User: What surface does this minibinder cover on pyridoxamine 5'-phosphate oxidase family protein from Mycobacteriales?

Target: MVRALLDVEITELLQADTVARLATIDPDGYPHVTPIWFLWTADAFHFTSYRDRPHLDRIHADPRVGLVIDIEDELRADGERPNRQVRVTGDAVLTPDTDYLWTDRIRAKYLGAAGDRPRNRERILITVRPREIVAVASV

Starting binder: DRDDVLRAIADRAFRRFLDAVRRLAREFSSNGGFSRDGRRRFVRLVRRLFRRFLRRVKELALALDQ

In silico complex, binder last:
Amino acid sequence: MVRALLDVEITELLQADTVARLATIDPDGYPHVTPIWFLWTADAFHFTSYRDRPHLDRIHADPRVGLVIDIEDELRADGERPNRQVRVTGDAVLTPDTDYLWTDRIRAKYLGAAGDRPRNRERILITVRPREIVAVASV
Amino acid sequence: DRDDVLRAIADRAFRRFLDAVRRLAREFSSNGGFSRDGRRRFVRLVRRLFRRFLRRVKELALALDQ
């Protein structure tokens, strides 16, 4: 059974440090799915990648993207493990991640300000403002 | 560097695993403690938490290469 998520559940999911799955379209119209870290802020999803990653070429040619973010809840006493998910479509916009500013924000979310990373390669910011959002839980 | 980030991923995920085990242990203690069946169920659930920890490290590491 599927139910709509409450607003608080959506907020929790969008702030969670789960791995997003980003779908991009190749020149033949086939979808490709990339696991990627994300940050939700300012009513948009933000991802960063090194400039040479193939999904960036796909987005440059066709900006239509899809993504899913989900959390698998703790195993319950009844043996069920509920899943909550947000599925999104939108158009991606590519801009430079100047000084790794967005990479640093995303890393802070997932790593808790741990670690440092060489800044010797160019990274690109992928910004997606949702066109459509479906937020549901499976029971 | 990459090794430092992988270490950070693993350390943070392991701490979450330990916190989950502690919460589970408190629940079992509060609910009549560790009968023989309770001990078996506790071990089974800890093993599931450990597998979840391993999966999380793997998934975060795969996404790091982007």

Advisor: It covers a hydrophobic patch around target Val19, Trp37, Tyr110 and Leu111, charged residues including Asp17 and Glu72, and the loop around Leu75. The 66-residue binder meets this surface with two helices and a short tail. All structures and binding outcomes here are computer predictions, not measurements.

User: What does R12Y do?

Advisor: Binder Arg12, in the first helix, forms a salt bridge with target Asp17, hydrogen-bonds to the backbone of Lys109 and Tyr110, and rests against Tyr110 and Leu111. With tyrosine, the variant is predicted to bind far worse than the starting design, our incumbent. No reliable placement emerges, probably because tyrosine cannot replace arginine's charge and multiple hydrogen-bond donors.

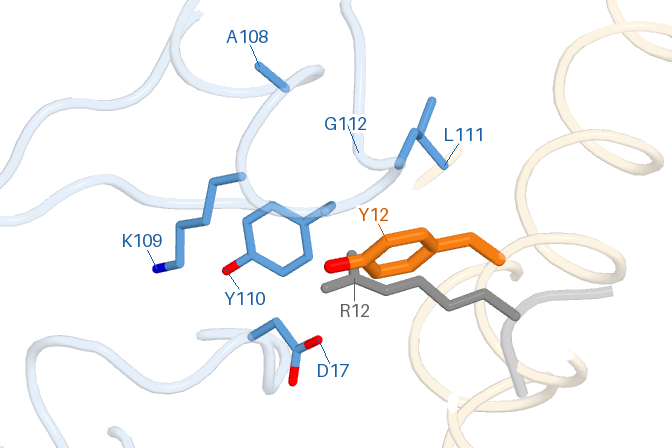
R12Y is shown with the old side chain gray, the new one orange, and target residues including Asp17, Lys109 and Tyr110 blue. Dashes in these pictures mark polar contacts in a single prediction; a bond that most other predictions lack is treated as absent in the text.

User: How about R12L, R16Q and L64Q together?

Advisor: Both arginines pair with target Asp17, while Leu64 in the binder's tail touches target Trp37. This variant is predicted to bind worse. Its position is uncertain, and losing two salt bridges is a plausible cause, though the tail swap could contribute.

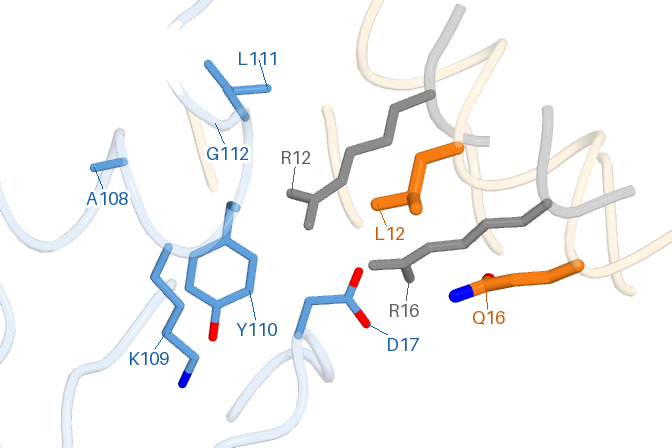
R12L and R16Q appear with target Asp17, Tyr110 and Leu111.

User: And L45F, R48H and A63I, in the second helix?

Advisor: Binder Leu45 grazes target Leu75, Arg48 leans on it, and binder Ala63 nestles against target Val19, Pro35, Ile36 and Trp37. Predicted binding is much worse, with no dependable arrangement. Isoleucine may crowd alanine's niche, but that swap is not isolated.

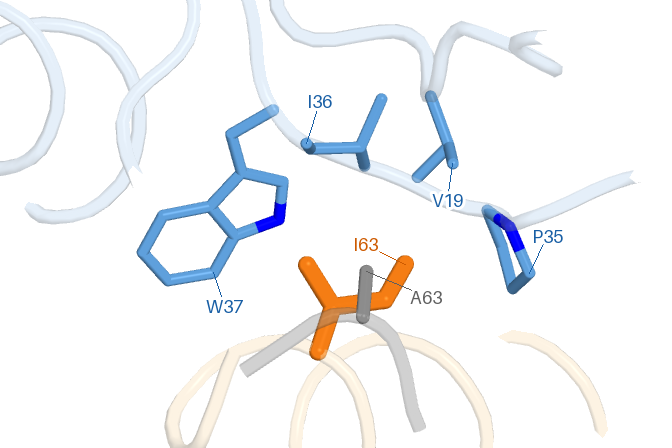
A63I is shown among target Val19, Pro35, Ile36 and Trp37.

User: What happens with A8T and R16F?

Advisor: In the first helix, Ala8 brushes target Leu111 and Arg16 pairs with target Asp17. The variant is predicted to bind worse. Threonine makes fuller contact with Leu111, but phenylalanine finds no lasting partner, and binder Leu60 loses target Trp37. The added packing probably cannot repay those losses.

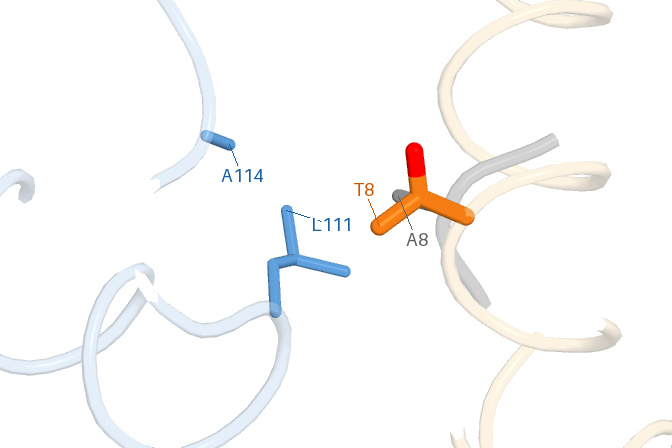
A8T appears with target Leu111 and Ala114.

User: What about R56L?

Advisor: Arg56, in the binder's second helix, holds target Asp17 through a salt bridge and a hydrogen bond to its backbone. The leucine variant is predicted to bind worse. Leucine makes no stable contact, presumably because its nonpolar side chain can supply neither interaction.

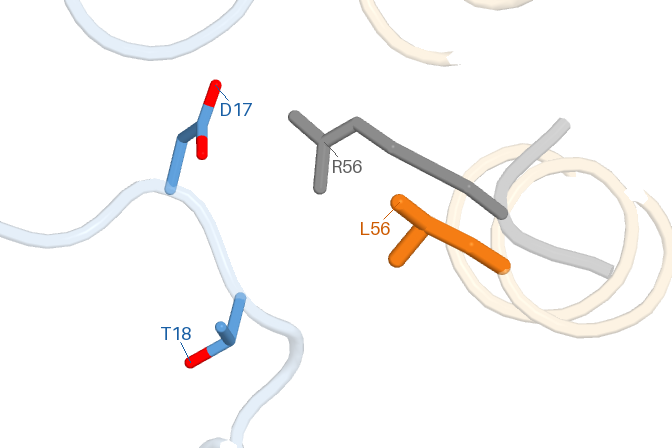
R56L is shown with target Asp17 and Thr18.

User: Suppose R12T comes with A63W?

Advisor: Binder Arg12 links target Asp17 to the Lys109 and Tyr110 backbone, and binder Ala63 sits against target Pro35 and its neighbours. Far worse binding is predicted, without a trustworthy placement. Threonine is likely too short for the link and tryptophan too large for the niche; either could account for it.

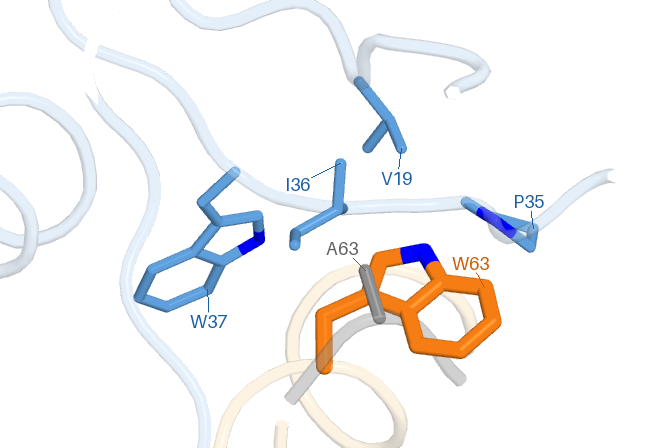
A63W appears among target Val19, Pro35, Ile36 and Trp37.

User: How do R12Y, R55L and L64E fare?

Advisor: Besides binder Arg12's network around target Asp17, these swaps involve Arg55's salt bridge to target Glu72 and Leu64's contact with target Trp37. The variant is predicted to bind far worse and cannot be placed reliably. R12Y alone has a similar effect, so this says little about the other two.

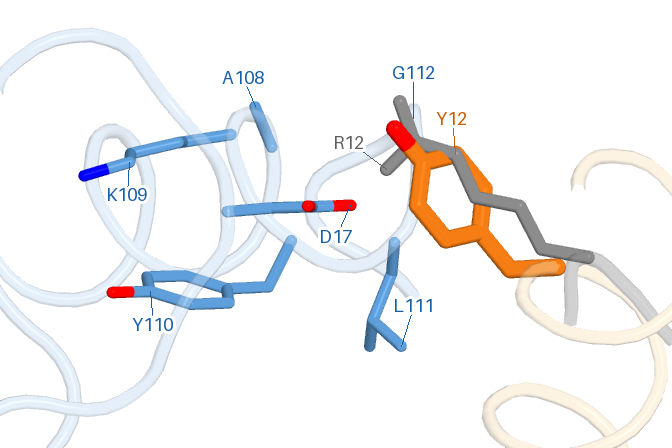
R12Y is shown with target Asp17, Lys109, Tyr110 and Leu111.

User: And R48Y, L49H and A63F?

Advisor: Binder Arg48 touches target Leu75, binder Leu49 has no consistent partner, and Ala63 occupies the niche beside target Val19. This combination is predicted to bind much worse, with its geometry unresolved. All three variants enlarging Ala63 fare badly, suggesting limited room, although each carries other swaps.

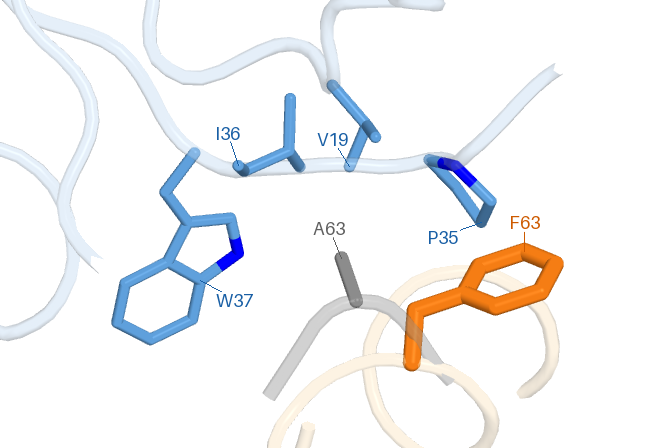
A63F appears among target Val19, Pro35, Ile36 and Trp37.

User: What does R56Y change?

Advisor: It replaces an arginine that engages both the side chain and backbone of target Asp17. Predicted binding is worse. Tyrosine hydrogen-bonds to both parts but forms no salt bridge. Together with the leucine result, that suggests the positive charge matters here.

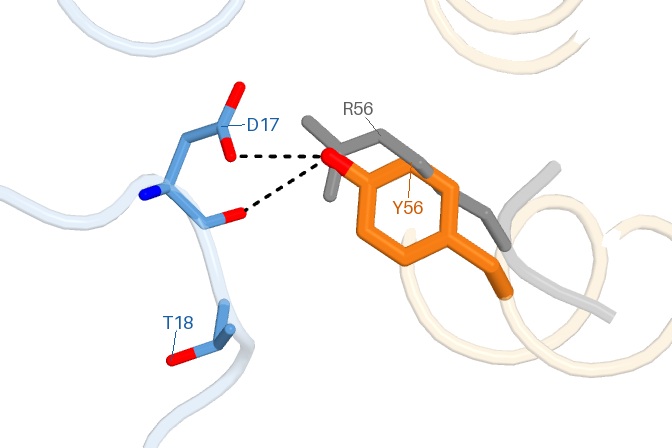
R56Y is shown with target Asp17 and Thr18.

User: What about R48M?

Advisor: Binder Arg48 lies against target Leu75, near the like charge of target Arg81. The variant is predicted to bind about as well, and the starting design remains the incumbent. Methionine keeps the Leu75 contact, so the nonpolar part of either side chain seems sufficient, and removing the repulsion brings no evident benefit.

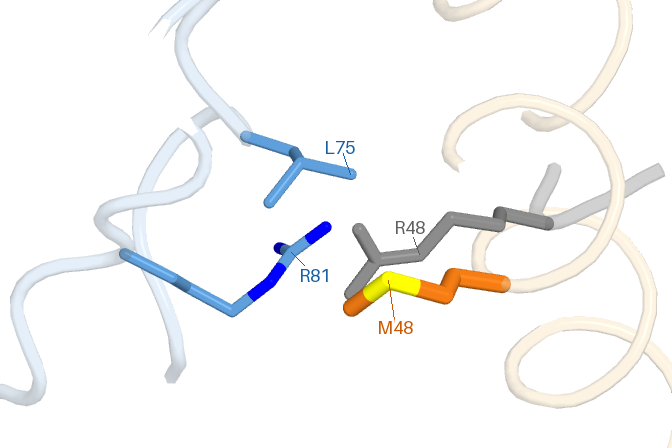
R48M appears with target Leu75 and Arg81.

User: And V5A?

Advisor: Val5, early in the binder's first helix, rests on target Leu111. With alanine, the variant is predicted to bind better and becomes the incumbent. Alanine only skims Leu111, but binder Ala8 and Ile9 now pack against it, and binder Leu24 reaches target Ala77. The smaller side chain may let the helix settle closer.

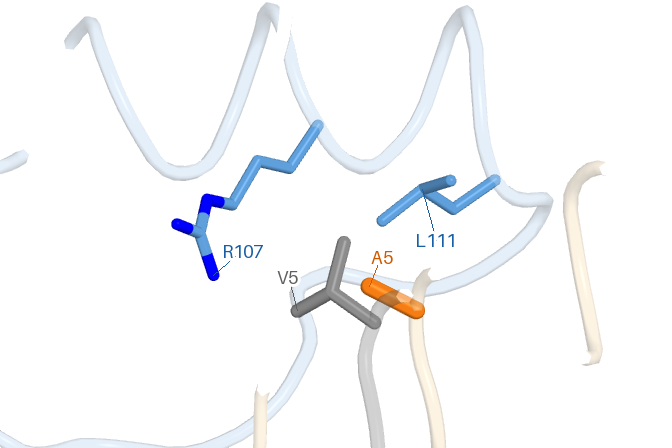
V5A is shown with target Arg107 and Leu111.

User: What comes of adding R23S, R41Q and Q66K?

Advisor: Binder Arg23 pairs with target Glu74, and Arg41 hydrogen-bonds to the target's Ala77 backbone. The binder's terminal Gln66 touches target Thr34 and Ile36 and bonds backbone to backbone with Tyr50. Better binding is predicted, so all three swaps are carried forward.

Ser23 hydrogen-bonds to target Glu74, while Gln41 only grazes the loop. Lys66 keeps the old contacts and adds target His55 and Arg53. Binder Asp65 trades its bond to target Arg53 for one to Arg123 and a salt bridge with Arg107. A better-seated tail could explain the gain, but no single swap can be credited.

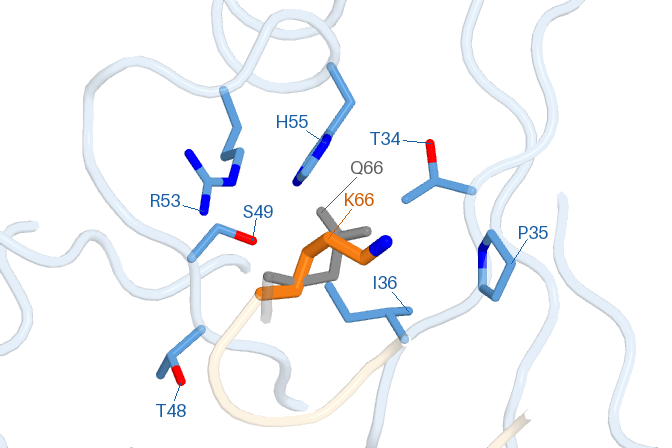
Q66K appears with target Thr34, Ile36, Arg53 and His55.

User: How does D65N fare?

Advisor: Binder Asp65 pairs with target Arg107, and its backbone bonds to target Arg123. The variant is predicted to bind worse than the incumbent. Asparagine instead hydrogen-bonds to target Arg117 and, through its backbone, Arg53. Since the size hardly changes, negative charge is probably what suits this arginine-rich area.

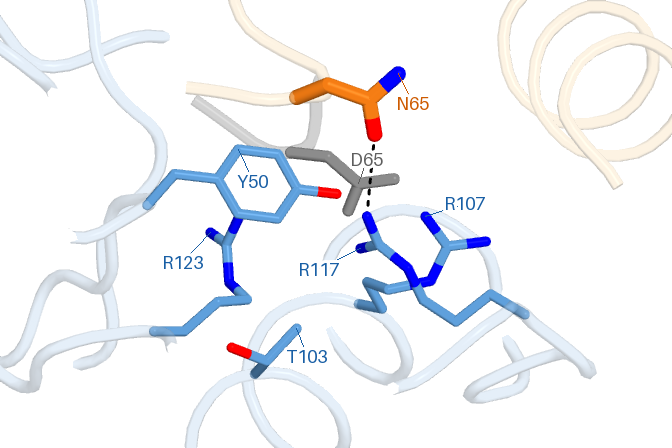
D65N is shown with target Arg107, Arg117 and Arg123.

User: What about R16K, E27Q and K66Q?

Advisor: Binder Arg16 pairs with target Asp17, Glu27 meets target Arg76 and Ala77, and Lys66 lies against target Thr34, Ile36 and His55. Predicted binding is essentially unchanged, so the incumbent stays. Lys16 preserves the salt bridge and Gln27 adds a bond to the target's Leu75 backbone. Gln66 loses target His55 and Arg53, and binder Asp65 loses target Arg107. Gains and losses may cancel.

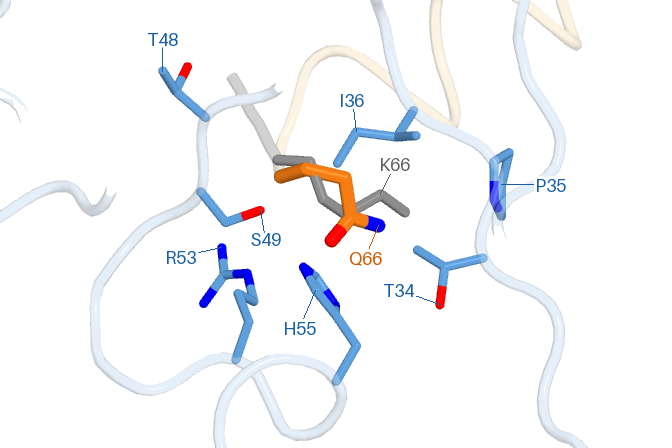
K66Q appears with target Thr34, Ile36, Arg53 and His55.

User: And E27Q with R52D?

Advisor: Binder Glu27 touches target Arg76 and bonds to the Ala77 backbone. Arg52, in the second helix, pairs with target Glu72 but sits near target Arg81. This variant is predicted to bind better and takes over as incumbent.

Gln27 bonds to the target backbone at both Leu75 and Ala77, as suits an amide that can donate hydrogen bonds. Asp52 pairs with Arg81, though it now sits near Glu72's like charge. The charge reversal may help, but neither swap appears alone.

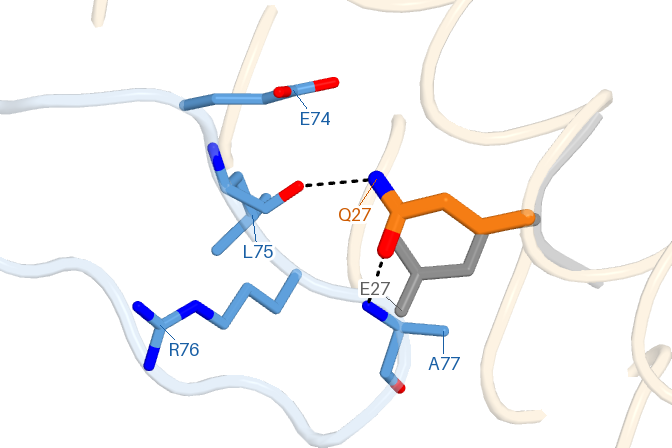
E27Q is shown with target Glu74, Leu75, Arg76 and Ala77.

User: What do L60R, L64Y and K66H do?

Advisor: Binder Leu60 packs against target Val19, Trp37 and Tyr110, Leu64 against target Trp37, and Lys66 against target Thr34 and Ile36. The prediction is for far worse binding. Arg60 leaves the hydrophobic patch for target Asp17. Tyr64 retains Trp37 and His66 retains Thr34, but binder Asp65 loses its salt bridge. Giving up Leu60's packing is a likely cause, though the tail changes too.

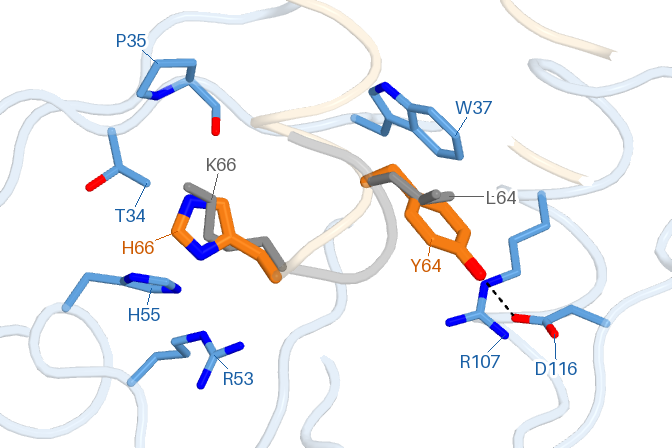
K66H and L64Y appear with target Thr34, Trp37, His55 and Arg107.

User: How about I9S?

Advisor: Ile9, in the binder's first helix, contacts target Trp37 and Leu111. With serine, the variant is predicted to bind far worse, and no convincing complex emerges. A small polar side chain probably cannot span those two hydrophobic residues.

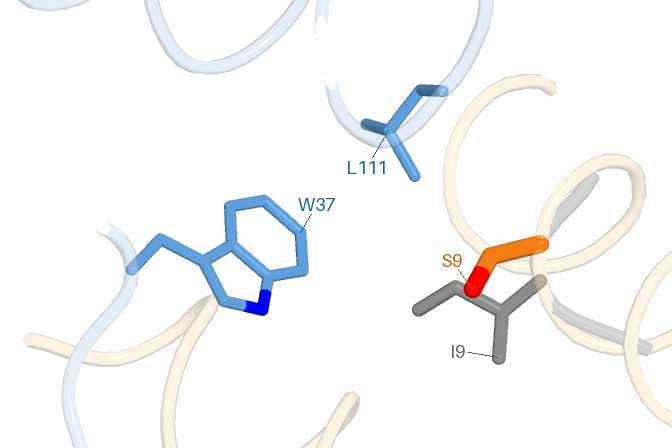
I9S is shown with target Trp37 and Leu111.

User: And D1T, L24H and K66R?

Advisor: Binder Asp1 pairs with target Arg107, Leu24 skims the target's Leu75 loop, and Lys66 shares a backbone bond with target Tyr50. This set is predicted to bind worse. Thr1 bonds to the target's Asp116 backbone, His24 to target Glu74, and Arg66 to the target's Pro35 backbone. These may not compensate for losing Asp1's salt bridge, the Tyr50 bond and several loop contacts made by binder Ser23 and Gln27.

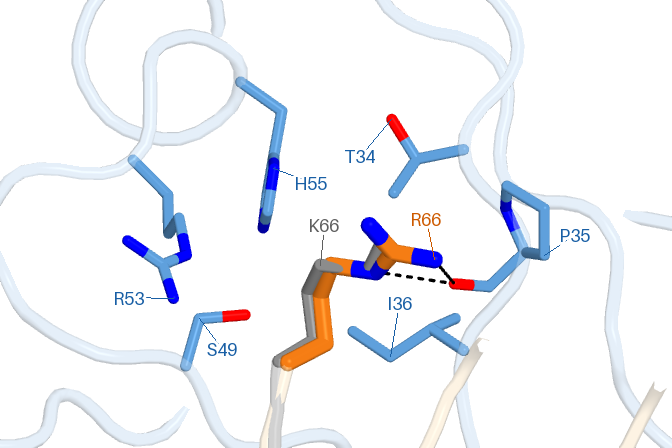
K66R appears with target Thr34, Pro35, Ile36 and Arg53.

User: What about R56Q, L64F and K66R?

Advisor: Binder Arg56 holds target Asp17, Leu64 touches target Trp37, and Lys66 bonds to the target's Tyr50 backbone. Worse binding is predicted. Gln56 has no steady partner, Phe64 keeps Trp37, and Arg66 gains target Pro35 and His55 but loses Tyr50. The missing charge at binder position 56 fits the earlier swaps there, although the tail may share the blame.

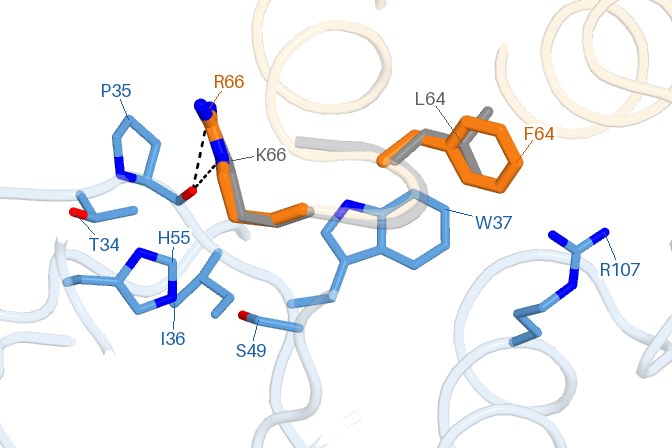
K66R and L64F are shown with target Thr34, Pro35, Trp37 and His55.

User: Which design is best overall?

Advisor: The incumbent carrying V5A, R23S, E27Q, R41Q, R52D and Q66K is predicted to bind far better than the start, with a confidently modelled interface.

Final binder: DRDDALRAIADRAFRRFLDAVRSLARQFSSNGGFSRDGRRQFVRLVRRLFRDFLRRVKELALALDK

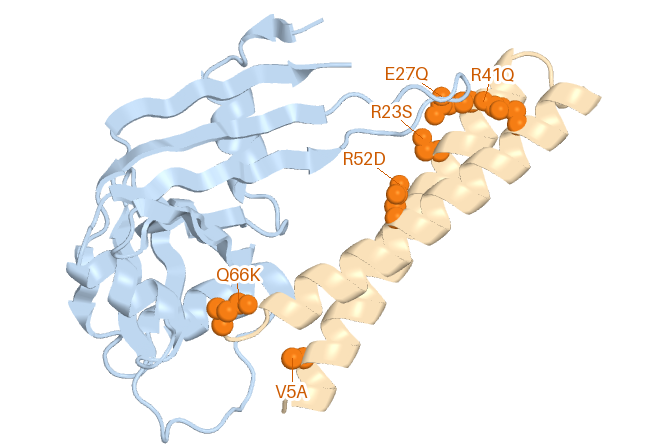
The final complex shows the target in pale blue and the binder in pale orange, with side chains that differ from the start as orange spheres.

User: What does this target want from a binder?

Advisor: The predictions favor positive charge around target Asp17: arginine at binder positions 12 and 56, and arginine or apparently lysine at 16. They favor hydrophobic side chains on the patch around target Trp37, most clearly binder Ile9 and probably Leu60 and Leu64, with small alanines at 5 and 63.

In the tail, they favor an acidic Asp65 facing target Arg107 and seemingly a residue 66 that keeps its backbone bond to target Tyr50. Binder Gln27 against the target's Leu75 loop and Asp52 beside target Arg81 are supported only as a pair, and binder Ser23, Gln41 and Lys66 only as a group.

The clearest things to avoid are neutralizing binder positions 12, 56 or 65 and making position 9 small and polar. Combined swaps also argue against bulk at 63 and charge at 60.